# Mutations in a nanobody designed against Anopheles proteasome assembly chaperone 3

The target is proteasome assembly chaperone 3 from Anopheles: MVAPNFHSHLAQVEVCEVQYNIRVLKMKDSVLFYIGQDKAETFDEMAVAMPNANNGTEVLGTTIIGPPDGSGAQDLAQRLAKRLKKQVYLSLGSSVPNDRIVRPSIEKKIFDDIKNNIECF

The starting nanobody, numbered sequentially rather than by an antibody scheme, is: EVQLLESGGGEVQPGGSLRLSCAASGFTDSILAMSWYRQAPGKQREWVSTILGDWLTSYAESVKGRFTISRDNAKNTLYLQMSSLRAEDTAVYYCAARDVAKPPLPGFHYWGQGTLVTVKP

A model of the two together, with the target as the first chain:
Amino acid sequence: MVAPNFHSHLAQVEVCEVQYNIRVLKMKDSVLFYIGQDKAETFDEMAVAMPNANNGTEVLGTTIIGPPDGSGAQDLAQRLAKRLKKQVYLSLGSSVPNDRIVRPSIEKKIFDDIKNNIECF
Amino acid sequence: EVQLLESGGGEVQPGGSLRLSCAASGFTDSILAMSWYRQAPGKQREWVSTILGDWLTSYAESVKGRFTISRDNAKNTLYLQMSSLRAEDTAVYYCAARDVAKPPLPGFHYWGQGTLVTVKP
Repeated sequence: MVAPNFHSHLAQVEVCEVQYNIRVLKMKDSVLFYIGQDKAETFDEMAVAMPNANNGTEVLGTTIIGPPDGSGAQDLAQRLAKRLKKQVYLSLGSSVPNDRIVRPSIEKKIFDDIKNNIECF
Repeated sequence: EVQLLESGGGEVQPGGSLRLSCAASGFTDSILAMSWYRQAPGKQREWVSTILGDWLTSYAESVKGRFTISRDNAKNTLYLQMSSLRAEDTAVYYCAARDVAKPPLPGFHYWGQGTLVTVKP
């Protein structure tokens, strides 16, 4: 059997002279986001979030692979699921910091990319 | 339902090589992530390697540089190329898969029955 082709989208952002990849896989009813440092991508964890079908403002999320959320992946997945009104998988590579400078710049790029390229999501 | 079947295990001398295969069958259209785990006698099952989609790979430190995970999406088959095998690599190796169409439960939705790898002391 052959798995379906996922539609992919790549965005990049440079913060403090470091290049980060934002990889998006659009699926039938879900979107996966992966963020990692260019040339140093790792898969260490994954969170999932989904909007509540009965209450559109409520979003449920959990870590499904890897240790409990110390990276902020669950919170970001929840915000993305609310924005897209879809189930969202989110994986952050170990080199992506959870700080006050780099993380917000990456997040801004993600949300701007959604605004400008909604068909990829 | 998805079914996973591992093969390729056997006996090997230290420093030798083996290639494990995991055939996925059934409704595989939404399999996003696949992993190898292993369990030595009397020990906890431990993570070995994961591939997300067809490109993003990650490895446990104990196997990095010696094992290579890959996936043939056309054949729905996961591979683990093992080289430089050591006695501590002796274990039953399990294939696991994550289905994006399933509820957001922790871990992996499908597990194979395992294939035994024995590295002679």

All structures here are modelled, and the effects on binding are predicted from them rather than measured.

(1) In the D29→A mutant, the binder's predicted hold on the target is essentially unchanged. D29, in CDR1, only grazes target F6, and the alanine has no lasting partner. The carboxylate therefore seems to contribute little, and the starting design remains the current lead.

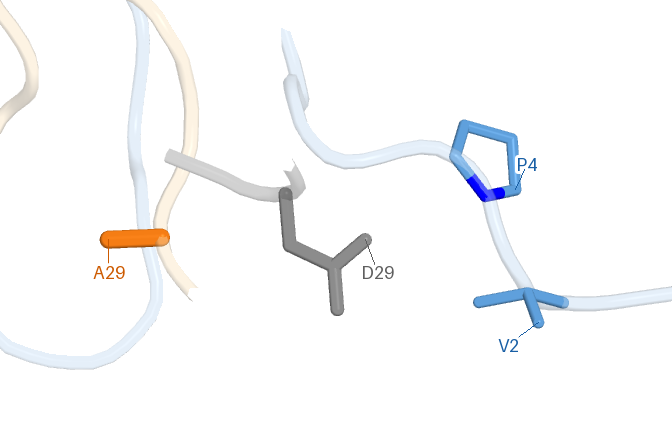
D29→A near target V2 and P4, with the old side chain in gray, the new one in orange and target residues in blue. Each close-up shows one of several predicted models, with close polar atoms joined by dashes; a bond that most other predictions lack is treated as absent in the text.

(2) With P104→I + G107→K + F108→L introduced, the computed affinity falls sharply. In the current lead's CDR3, P104 rests against target V48 and M50, G107 forms a main-chain hydrogen bond with target I64, and F108 covers target I65. The mutant cannot be placed reliably, so its contacts are unknown. Replacing both a proline and a glycine may reshape the loop, but no single mutation can be blamed, and none is kept.

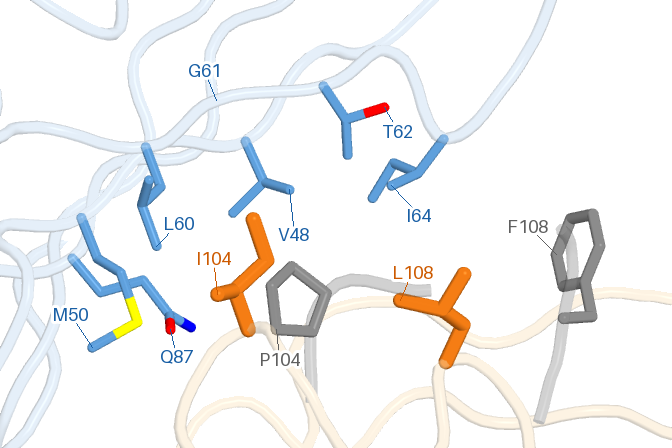
P104→I and F108→L, with target residues including V48, M50, T62 and I64.

(3) L52→W + V100→L + L105→I is predicted to make the binder stick less tightly. L52 of CDR2 sits among target L32, F43 and M46. In CDR3, V100 meets target M27 and Y89, while L105 brushes target I64. The mutant's binding geometry is uncertain. All the new residues are hydrophobic, so the fault may lie in shape, perhaps an indole too large for the leucine's site. The current lead stands.

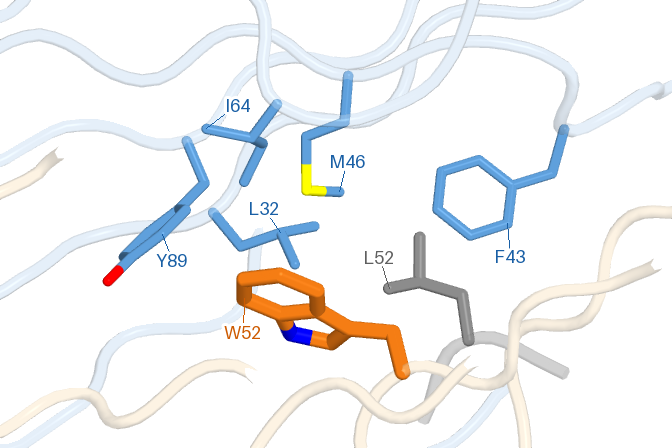
L52→W among target L32, F43, M46, I64 and Y89.

(4) In the G26→L + L32→H + G107→S mutant, the modelled hold is much weaker. In CDR1, G26 has no regular contact, but binder L32 lies against target M27, L32, M46 and Y89. A polar histidine plausibly suits that largely nonpolar patch poorly, and serine could disturb the CDR3 backbone bond from G107 to target I64. No dependable model of the complex is available to separate these explanations, and the mutations are dropped.

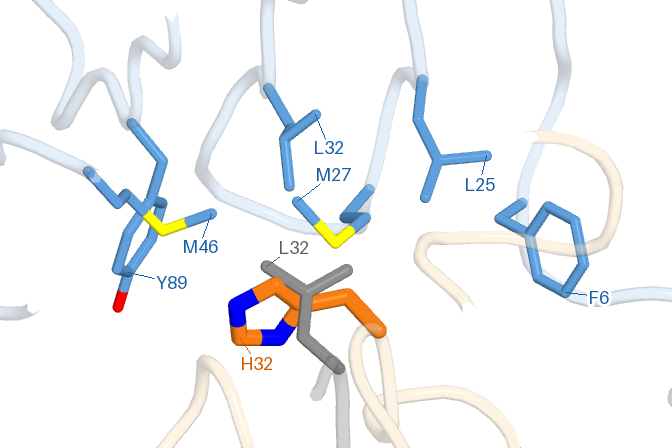
Binder L32→H, with target F6, L25, M27, L32, M46 and Y89.

(5) With L56→N + D99→L + P106→Y introduced, the expected affinity drops steeply. L56 of CDR2 leans on target Y34 and E41, whereas in CDR3, D99 only skims target Y89 and P106 skims target T63 and I64. Asparagine would offer the ring of target Y34 less nonpolar surface, although the mutant's placement is too doubtful to confirm this. The starting design is still the current lead.

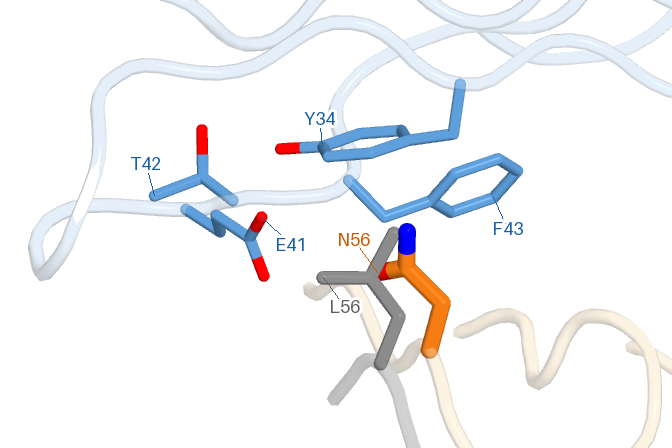
L56→N beside target Y34, E41, T42 and F43.

(6) Put simply, G53→L + V100→P + L105→T makes the binder stick more tightly in the prediction. In CDR2, L53 reaches target L25 and L32, where glycine had no stable contact. In CDR3, P100 preserves valine's contacts with target M27 and Y89 and its backbone hydrogen bond to target Q87, while position 105 stays marginal. Elsewhere, binder W55 gains target H7, binder P106 gains target T62, and the backbone of binder K102 bonds to target Q87, although binder G107 loses its bond to target I64. Added hydrophobic contact and a stiffer loop are both plausible causes. This mutant becomes the current lead.

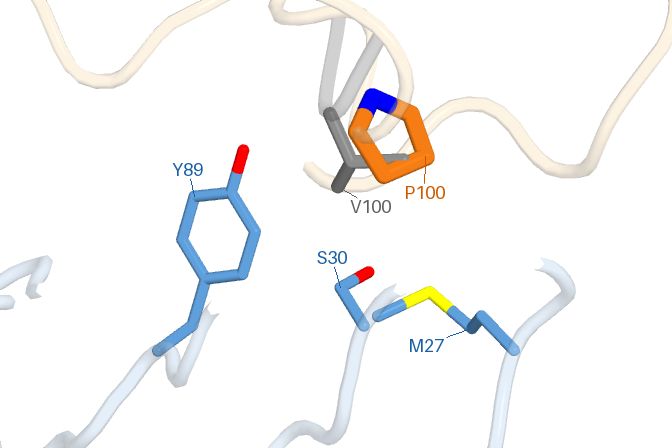
V100→P with target M27, S30 and Y89.

(7) In the L53→D + S58→R + R98→P mutant, the predicted hold is weaker. D53 gives up target L25 and L32 for faint contact with target P4 and F6. R58, in CDR2, lies along target F43 and D44 but lacks serine's hydrogen bond to the F43 backbone. In CDR3, position 98 moves from target I64 to Y89, and binder P100 loses target M27 and Y89. A charge beside nonpolar residues or an overconstrained loop could account for the decline. None of these mutations is retained.

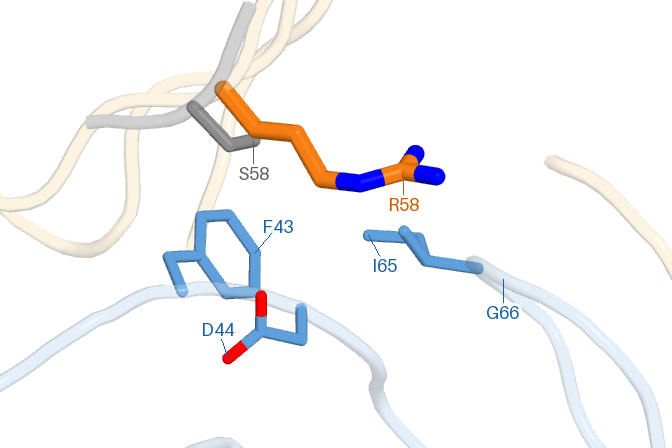
S58→R with target F43, D44, I65 and G66.

(8) With R98→L introduced, the computed affinity rises. Arginine contacts target I64, whereas leucine spans both I64 and Y89. Binder T50 also gains target I65, and the backbone of binder P100 bonds to target S30, while binder L32 and L53 lose target L32, and binder W55 loses target H7. The gain belongs to this one mutation, probably because a branched aliphatic side chain suits the hydrophobic strand residues better than a charged one. The mutant is the new current lead.

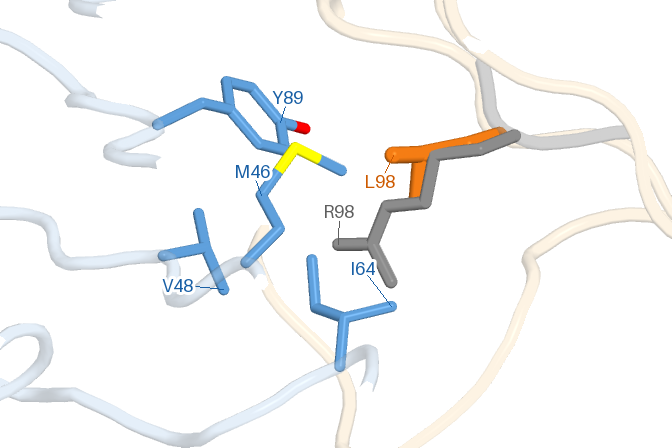
R98→L among target M46, V48, I64 and Y89.

(9) K102→L leaves the binder predicted to stick much as before. Both residues at this CDR3 position hydrogen-bond to target Q87 through the backbone, which presumably explains why the side chain matters little. The current lead keeps its lysine.

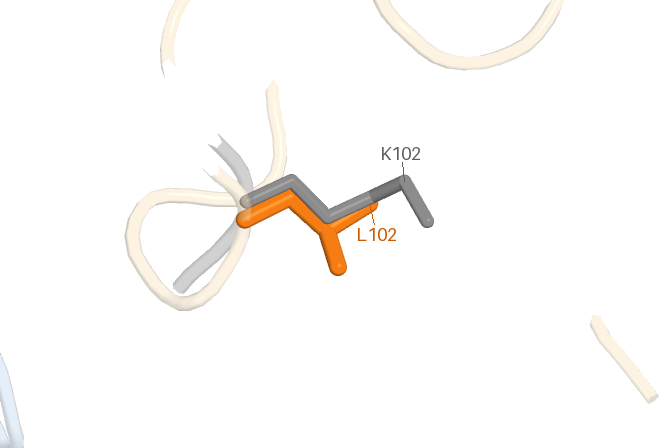
K102→L, with no target residue near enough to be drawn.

(10) In the S58→A + P104→W + P106→S mutant, the modelled hold is stronger. P104 contacts target V48, M50 and Q87; tryptophan keeps V48, extends to target T62 and I64, and bonds to Q87 through its backbone. A58 stays against target F43 without serine's hydrogen bond, and S106 sheds proline's faint contacts. Framework W47 of the binder gains target I65, while binder L98 loses target I64. The broad indole may cover the strands more fully, though its effect is not isolated. All three mutations pass into the current lead.

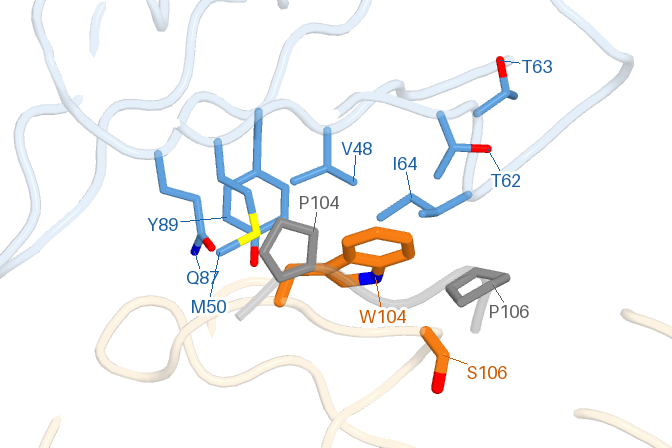
P104→W and P106→S, with target residues including V48, T62, I64 and Q87.

(11) With W55→L + T57→I + A58→I introduced in CDR2, the expected affinity falls. W55 lies against target M1, R23 and Y34, whereas leucine meets target R23, L25 and L32. Position 57 loses a glancing contact with target F43, and I58 spreads beyond F43 to target Y34, E41 and T42. The binder shifts on the target, separating its S30, L32 and W47 from target F6, M27 and I65, respectively. Extra bulk at position 58 may drive this movement, and the new contacts apparently do not compensate. The mutant is set aside.

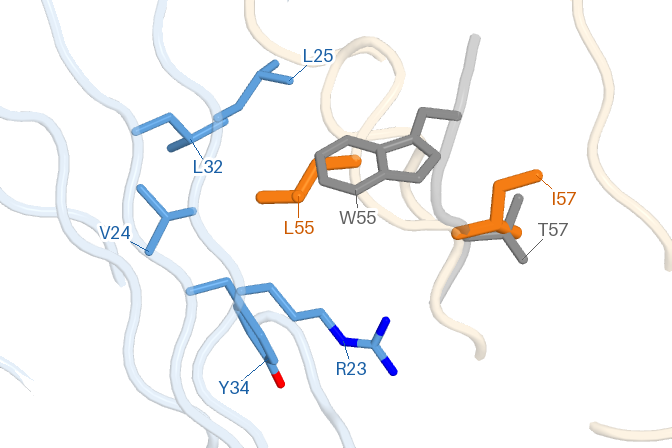
W55→L and T57→I near target R23, L25, L32 and Y34, with the old binder superimposed on the new pose.

(12) Put simply, S30→N + L53→A + A58→G makes little difference to how tightly the binder is predicted to stick. N30, in CDR1, keeps target F6 and adds target P4. A53 loses target V2 and scarcely reaches target L25, and G58 only brushes target F43. Meanwhile, binder L32 regains target L32 and binder W47 meets target F43. Either these gains offset the losses or the side chains at 53 and 58 contribute modestly. The current lead is unchanged.

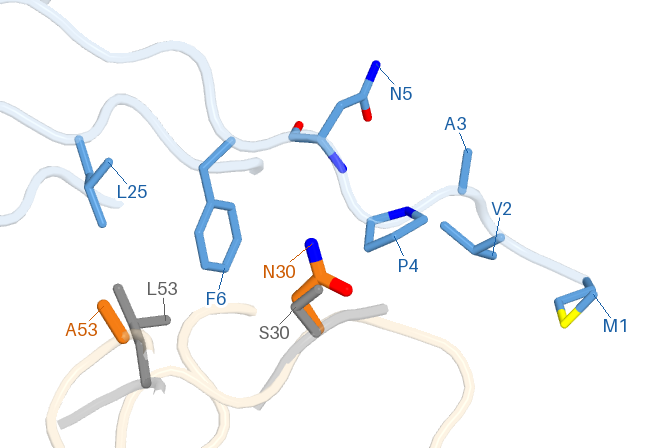
S30→N and L53→A, with target M1 through F6 and L25.

(13) In the L56→W + L98→V + P100→G mutant, the computed hold is far weaker. W56 retains target Y34 and F43 and adds target R23, and V98 still meets target Y89. G100 keeps the backbone bond to target S30 but loses proline's contacts with target F6 and M27, and binder F108 leaves target I65. Glycine may loosen CDR3 as well as removing nonpolar surface, though the other mutations could share the cost. None is carried forward.

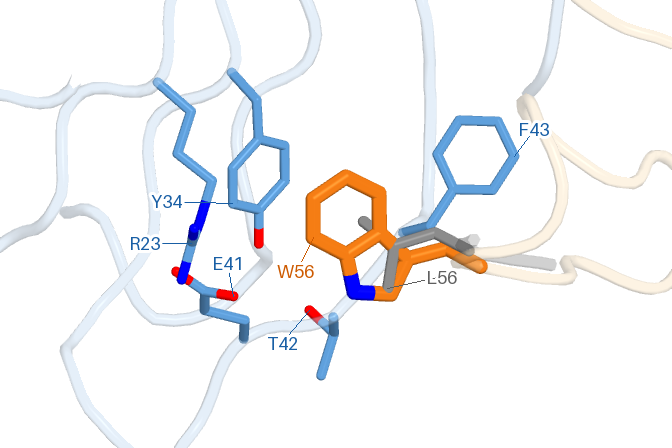
L56→W with target R23, Y34, E41, T42 and F43.

(14) With T50→A + D54→I + L56→T introduced in CDR2, the predicted affinity falls greatly. A50 keeps target I65 but loses target F43, and T56 keeps F43 but loses target Y34. I54 reaches target L25, which aspartate does not, but binder L53 loses that same partner. Gains elsewhere include a hydrogen bond from binder Y37 to the backbone of target I64. Poorer coverage of the target's aromatic rings seems to outweigh them, and the current lead stands.

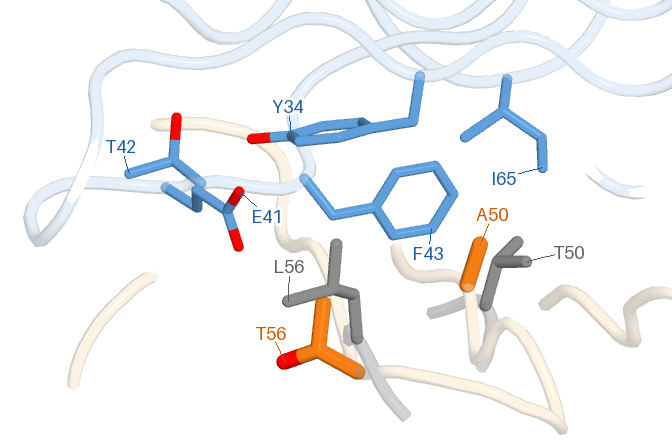
L56→T and T50→A, with target Y34, E41, T42, F43 and I65.

(15) A58→S + P100→V + W104→P, which restores three starting residues, is predicted to make the binder stick much less tightly. S58 touches target F43 without recovering its hydrogen bond. V100 trades target F6 for Y89 and adds a backbone bond to target Q87. P104 returns to target V48, M50 and Q87, giving up tryptophan's reach to target T62 and I64. Binder S30, L32 and W47 also lose target F6, M27 and I65, respectively. The result supports A58, P100 and W104 as a group, and the current lead keeps them.

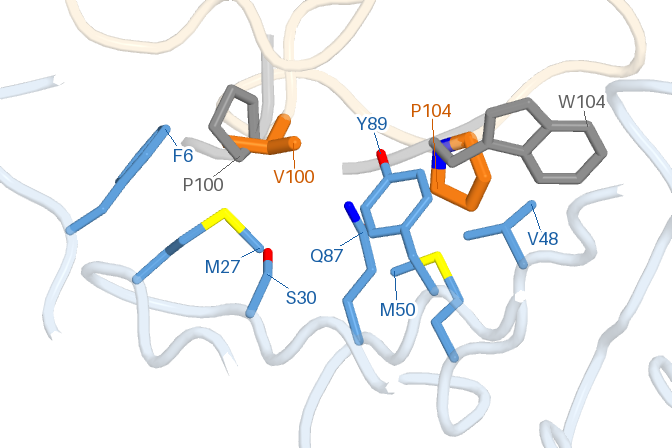
W104→P and P100→V, with target residues including F6, M27, V48, M50 and Y89.

The best design overall is mutant 10, which carries G53→L + S58→A + R98→L + V100→P + P104→W + L105→T + P106→S and is predicted to bind far better than the starting nanobody. Its interface is modelled with confidence, and its sequence is: EVQLLESGGGEVQPGGSLRLSCAASGFTDSILAMSWYRQAPGKQREWVSTILLDWLTAYAESVKGRFTISRDNAKNTLYLQMSSLRAEDTAVYYCAALDPAKPWTSGFHYWGQGTLVTVKP

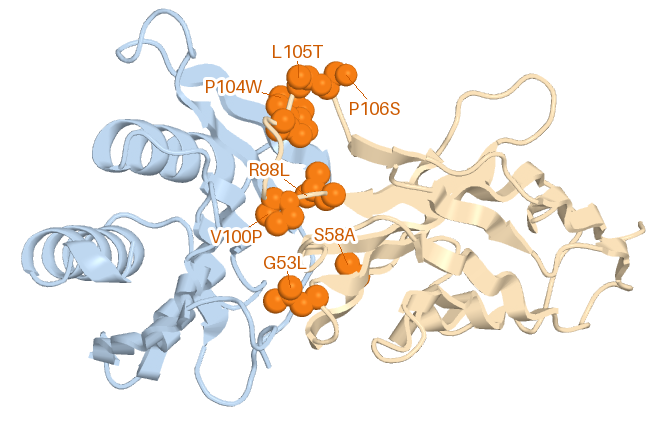
The final complex, with the target in pale blue, the binder in pale orange and side chains that differ from the start as orange spheres.

The predictions favor a binder that covers the target's hydrophobic strand residues with well-fitted nonpolar side chains. The clearest case is leucine rather than arginine at binder position 98, against target Y89. Evidence from combined mutations also favors a rigid proline at 100, against target F6 and M27, and a broad tryptophan at 104, across target V48, T62 and I64. Backbone hydrogen bonds tie this loop to target S30 and Q87, and binder F108 covers target I65.

Outside CDR3, the predictions favor keeping binder L32 against target M27 and Y89, and binder T50, L52, W55 and L56 around target Y34 and F43, with a small residue at 58. Binder positions 29 and 102 tolerate the substitutions tried. The changes to avoid, all inferred from combined mutations, are polar residues at binder positions 32 and 56, a negative charge at 53, added bulk at 52, 56 or 58, and glycine at 100.